Biochemist: A histidine, the residue that carries phosphate in this protein family, lies on a strand at our site on the PTS IIA-like nitrogen-regulatory protein PtsN from Pseudomonadota. The binder is a nanobody, and both chains are numbered sequentially.

The target: MQTQQAAIGGHPDLPRRRVATPAAIRLADACPPHNILLDVPVESAIQLFDLAARHIERGSGVPAERIRTELIRREQLGSTGLGQGVAIPHARIDGLGSAVALFVRALYPFAFNAPDRKPVREFIVLALPKADDRAHLELLADAARCFSDRPFRQASRDALTPDEIHQLMQRTY

The starting nanobody: DVQLQESGGGLVQAGGSLRLSCAASGSSSFFIQRGWWRQAPGKEREFVARINVMGFTELADSVKGRFTISIDSAENTLALQMNRLKPEDTAVYYCFAVDLGRYWGQGTQVTVSS

Structural biologist: All the structures and binding effects here come from prediction, with no laboratory measurement behind them. Initially, the nanobody's CDR1 and CDR3 meet the target helix bearing Leu137 and Leu140. CDR2 lies against the target's loops around Leu82 and Pro115 and its N-terminal tail.

Biochemist: What does phenylalanine 56 to serine do in CDR2?

Structural biologist: Predicted affinity falls. The ring lies against the target's Gln5, Gly83, Gln84, Pro115 and Asp116, whereas serine reaches only Pro115. The pose shifts, and the binder's Thr57 loses its hydrogen bonds to the target's Gln4.

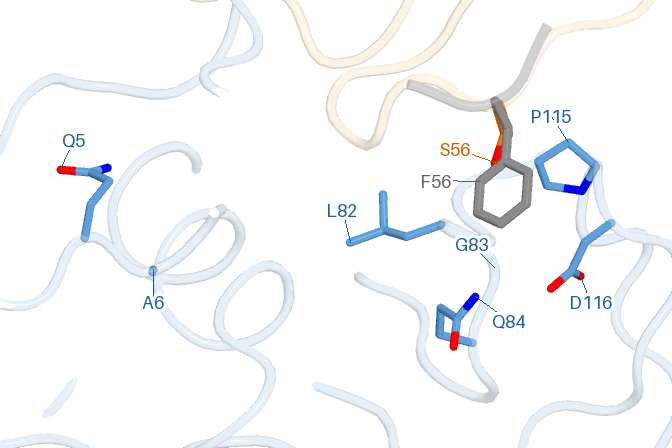
Phenylalanine 56 to serine near the target's Gln84 and Pro115, with the old side chain gray, the new one orange and target residues blue. Each close-up shows one of several predicted models, with close polar atoms joined by dashes; the text counts only contacts that most of the models share.

Biochemist: And phenylalanine 56 to leucine?

Structural biologist: It scores about level with the start. Leucine holds the target's Pro115 and Asp116. The bonds to the target's Gln4 vanish here too, so their loss alone probably doesn't explain serine's result.

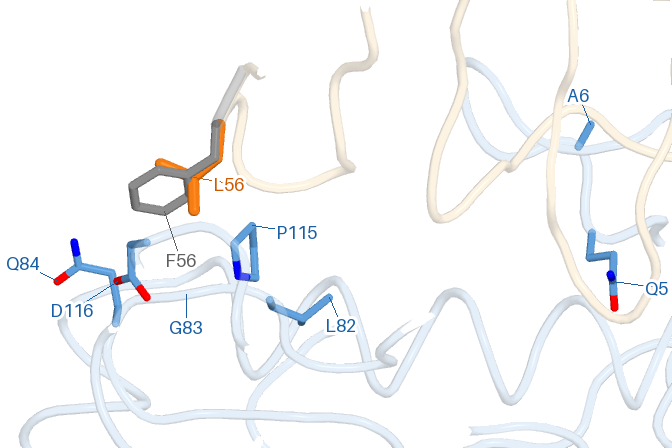
Phenylalanine 56 to leucine beside the target's Pro115 and Asp116.

Biochemist: What about phenylalanine 56 to isoleucine?

Structural biologist: Again, predicted affinity hardly changes. Isoleucine covers the same target residues as leucine, suggesting that this loop needs some nonpolar bulk but no ring. Phenylalanine stays.

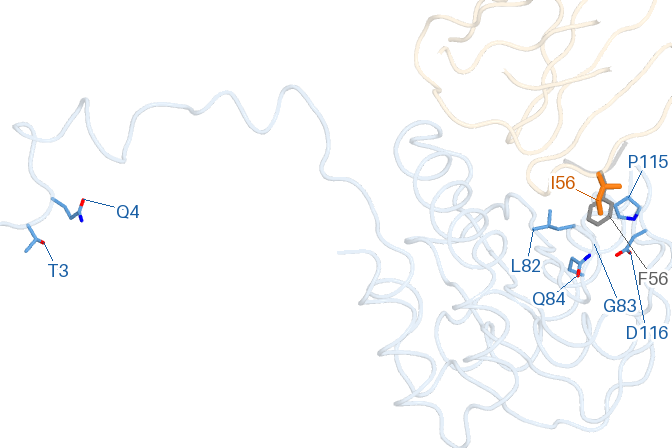
Phenylalanine 56 to isoleucine near the target's Gly83, Pro115 and Asp116.

Biochemist: Suppose we combine isoleucine 32 to alanine, asparagine 52 to aspartate, glycine 55 to lysine and aspartate 99 to asparagine, spanning the CDRs?

Structural biologist: That variant is far less likely to bind, by the model. The original residues contact the target's Leu82, Ala6 and Leu137, but the variant has no reliable placement, and no single mutation can be blamed.

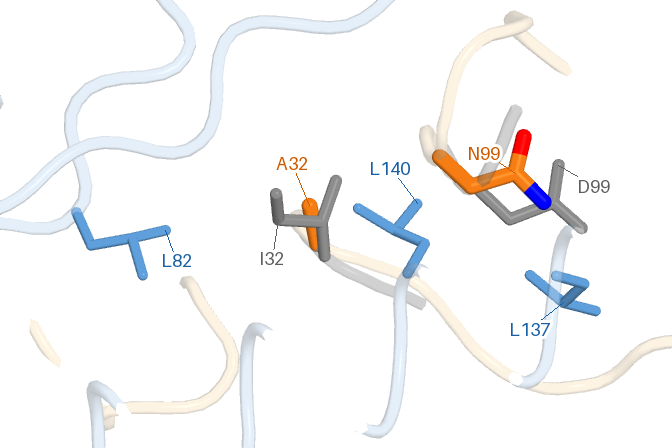
Isoleucine 32 to alanine and aspartate 99 to asparagine, overlaid on the earlier pose near the target's Leu82, Leu137 and Leu140.

Biochemist: How does glutamate 58 to alanine fare in CDR2?

Structural biologist: It is predicted to weaken binding. Glutamate rests against the target's Met1, while alanine finds no lasting partner. Other contacts with that tail also go, so the long side chain may help position CDR2.

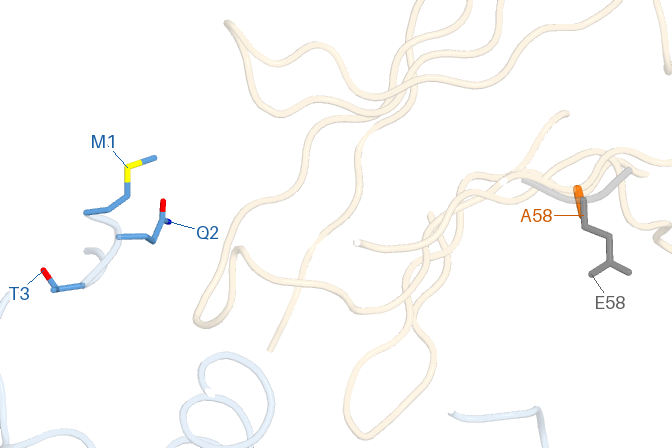
Glutamate 58 to alanine beside the target's Met1, Gln2 and Thr3.

Biochemist: And glycine 55 to histidine, in the same loop?

Structural biologist: The modelled interaction is about as strong as before. Glycine's backbone hydrogen bond to the target's Ala6 disappears without replacement, so it seems dispensable. The starting design remains the running best.

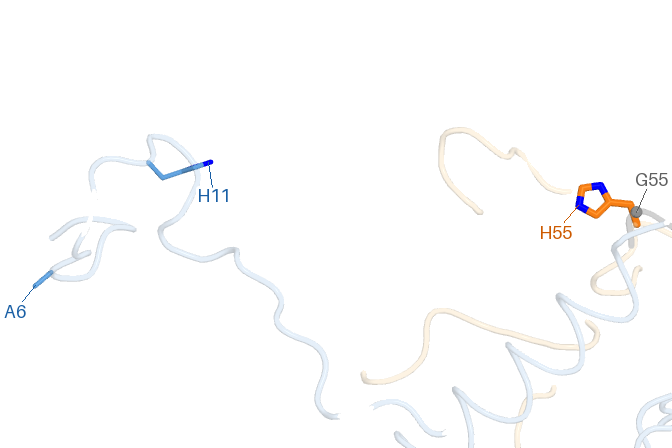
Glycine 55 to histidine near the target's Ala6 and His11.

Biochemist: What happens with isoleucine 32 to leucine in CDR1?

Structural biologist: Predicted affinity rises, making this the running best. Isoleucine touches the target's Leu82, whereas leucine meets its Leu140 as the pose adjusts. Branching farther from the backbone may fit this hydrophobic surface better.

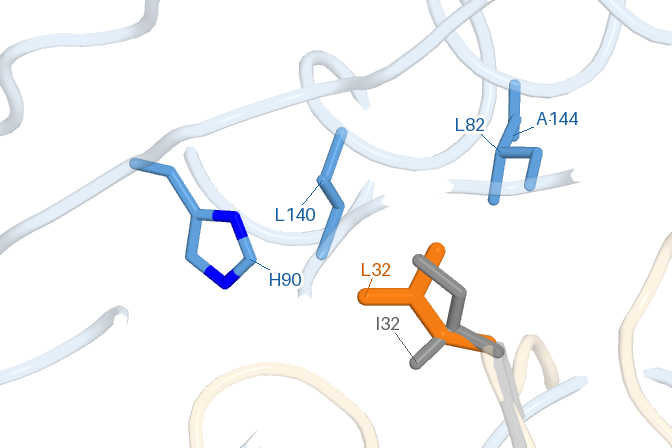
Isoleucine 32 to leucine among the target's Leu82, His90 and Leu140.

Biochemist: From there, what about serine 29 to arginine and leucine 32 to isoleucine in CDR1, with leucine 100 to tryptophan and tyrosine 103 to leucine in CDR3?

Structural biologist: This scores below the running best. Tryptophan reaches the target's strand residues His90, Ala91 and Leu126 but gives up its His136 and Leu137. Arginine only grazes the target, and position 103 stays clear. Isoleucine returns from the target's Leu140 to Leu82, and that reversal may account for some of the loss.

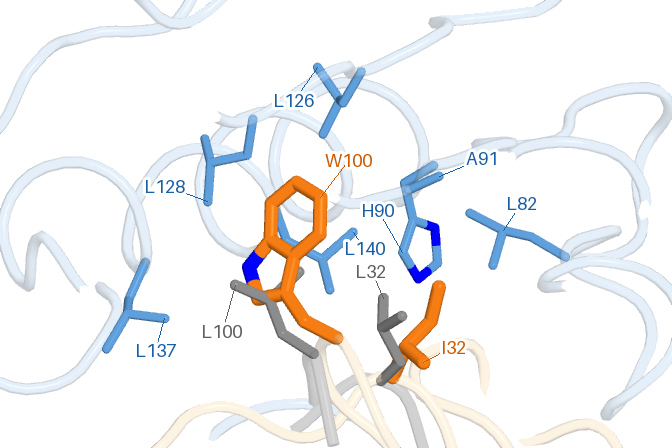
Leucine 100 to tryptophan and leucine 32 to isoleucine near the target's Leu82, His90 and Leu140.

Biochemist: And serine 29 to histidine, phenylalanine 56 to tyrosine, aspartate 99 to isoleucine and tyrosine 103 to leucine together?

Structural biologist: The modelled interaction gets much weaker. Tyr56 adds hydrogen bonds to the target's Gln84 and Asp116, Ile99 still meets its Leu137, and the other mutations make no stable contact. The binder's Phe30 slips off the target's Leu140, though the cause cannot be isolated.

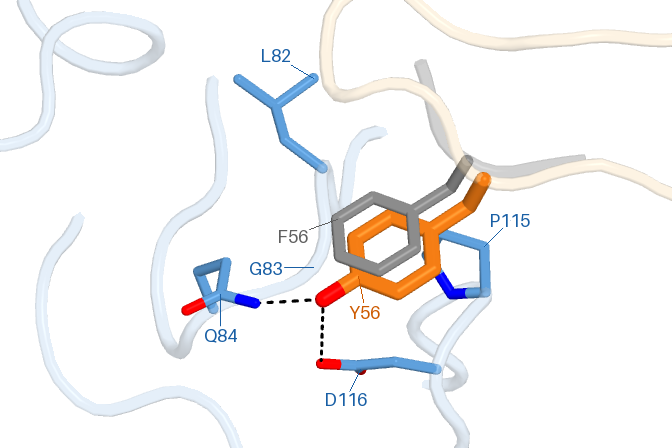
Phenylalanine 56 to tyrosine beside the target's Gln84, Pro115 and Asp116.

Biochemist: What of serine 28 to phenylalanine, phenylalanine 30 to tryptophan, glycine 101 to arginine and tyrosine 103 to threonine, in CDR1 and CDR3?

Structural biologist: Together they are predicted to weaken binding. Phe30 covers the target's Leu140, Ala141 and Ala144, but tryptophan merely brushes Ala141, perhaps being too large there. Arg101 pairs with the target's Asp133 yet approaches its similarly charged Arg92. Positions 28 and 103 remain out of contact.

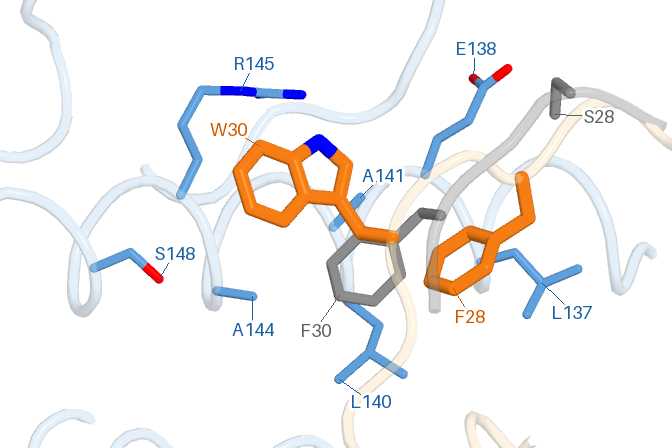
Phenylalanine 30 to tryptophan and serine 28 to phenylalanine along the target helix bearing Leu140, Ala141 and Ala144.

Biochemist: How about aspartate 99 to tyrosine alone, in CDR3?

Structural biologist: Predicted affinity falls sharply. Tyrosine keeps the contact with the target's Leu137 and adds a backbone hydrogen bond to its His90, but the binder's Leu100 loses Leu137. The ring may displace its neighbor.

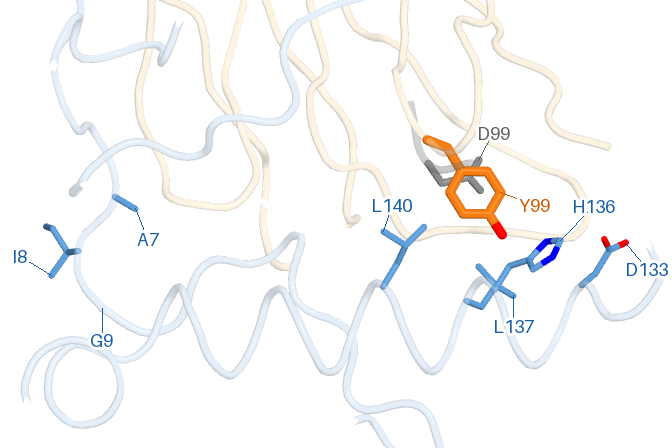
Aspartate 99 to tyrosine near the target's His136, Leu137 and Leu140.

Biochemist: And phenylalanine 31 to leucine in CDR1?

Structural biologist: It scores far below the running best. Neither side chain consistently touches the target, yet the binder's Phe30 and Leu100 both lose the target's Leu140. I infer that Phe31 supports the shape of the binding loops.

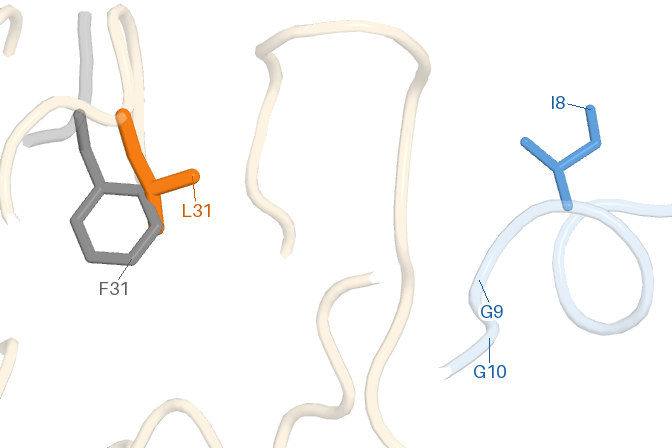
Phenylalanine 31 to leucine near the target's Ile8, Gly9 and Gly10.

Biochemist: What does serine 28 to glycine do nearby?

Structural biologist: It leaves predicted affinity essentially unchanged. The pose moves, but neither residue engages the target, and serine is retained.

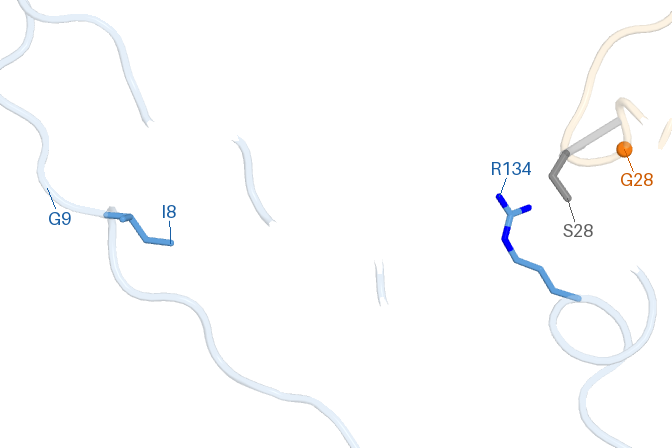
Serine 28 to glycine near the target's Ile8, Gly9 and Arg134.

Biochemist: And aspartate 99 to asparagine by itself?

Structural biologist: The modelled interaction gets stronger, and this becomes the running best. Both side chains lie against the target's Leu137, which the binder's Phe30 now reaches too. Shedding a charge beside that leucine may help, provided the residue stays small, given tyrosine's result. The earlier combination containing this mutation was a poor guide to its effect alone.

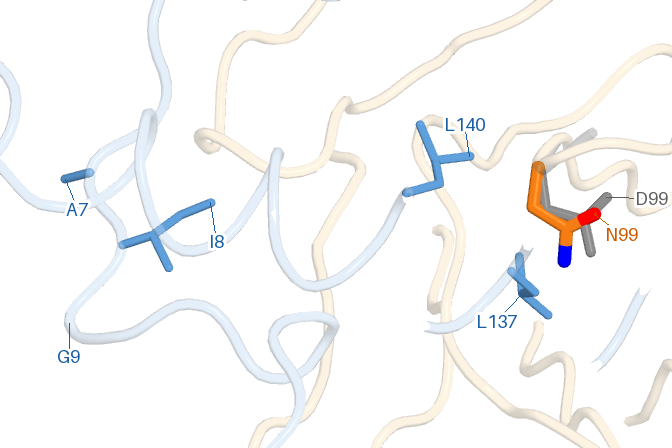
Aspartate 99 to asparagine beside the target's Leu137 and Leu140.

Biochemist: On that background, what about asparagine 52 to serine, methionine 54 to leucine and phenylalanine 56 to valine in CDR2, plus glycine 101 to aspartate in CDR3?

Structural biologist: The set is predicted to strengthen binding and is carried forward. Ser52 keeps the hydrogen bond to the target's Leu82 backbone and adds packing against that residue. Leu54 preserves methionine's contacts, while Val56 holds the target's Gly83, Pro115 and Asp116. Asp101 forms a salt bridge with the target's Arg92, despite its Asp133 nearby. The binder's Gln33 and Arg50 also gain hydrogen bonds, so no single mutation earns the credit.

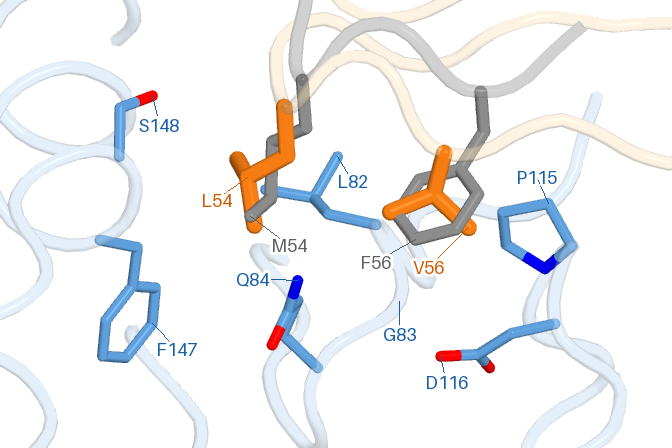
Methionine 54 to leucine and phenylalanine 56 to valine near the target's Leu82, Gln84, Pro115 and Ser148.

Biochemist: What happens with leucine 32 to glutamine?

Structural biologist: That variant is less likely to bind, by the model. Leucine now bridges the target's Leu82 and Leu140. Glutamine hydrogen-bonds to the target's Arg74 and the backbone of Thr80 and Ile88, but abandons Leu140. Those bonds apparently don't repay burying a polar group and losing that packing.

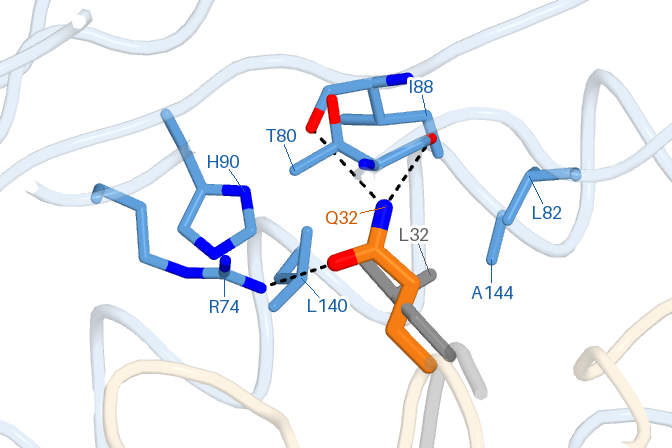
Leucine 32 to glutamine among the target's Arg74, Thr80, Leu82, Ile88 and Leu140.

Biochemist: Which design comes out best overall?

Structural biologist: The one carrying Leu32, Ser52, Leu54, Val56, Asn99 and Asp101. Its predicted binding is far stronger than the start's, with a confidently modelled interface.

Its sequence: DVQLQESGGGLVQAGGSLRLSCAASGSSSFFLQRGWWRQAPGKEREFVARISVLGVTELADSVKGRFTISIDSAENTLALQMNRLKPEDTAVYYCFAVNLDRYWGQGTQVTVSS

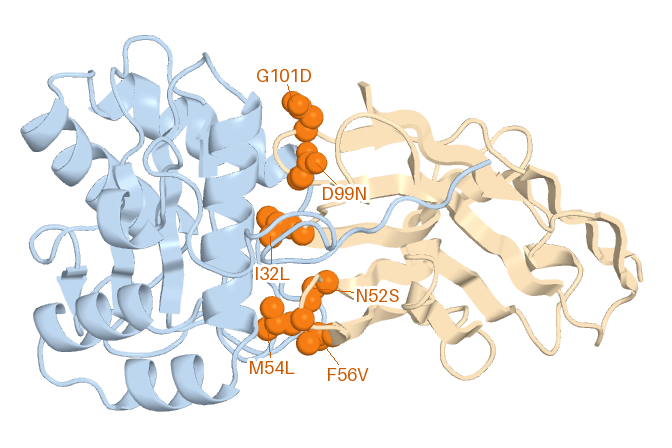
The final complex, with the target pale blue, the binder pale orange and side chains that differ from the start as orange spheres.

Biochemist: So what does this target want from a binder?

Structural biologist: The predictions favor well-fitted hydrophobic side chains: Phe30 on the target's Leu140, Ala141 and Ala144, Leu32 between its Leu82 and Leu140, and Leu100 against its His136 and Leu137. Phe31 seems needed behind them, and small, neutral asparagine suits position 99. In CDR2, nonpolar residues at 54 and 56 cover the target's Leu82 and Pro115 loops. Around these, the binder's Asp101 pairs with the target's Arg92, and its Glu58 and Asp61 with the target's Arg117, though those salt bridges are not tested separately.

The predictions disfavor glutamine at 32, serine at 56, alanine at 58, tyrosine at 99 and leucine at 31. Above all, they discourage trading packing on the target's Leu137 and Leu140 for extra hydrogen bonds.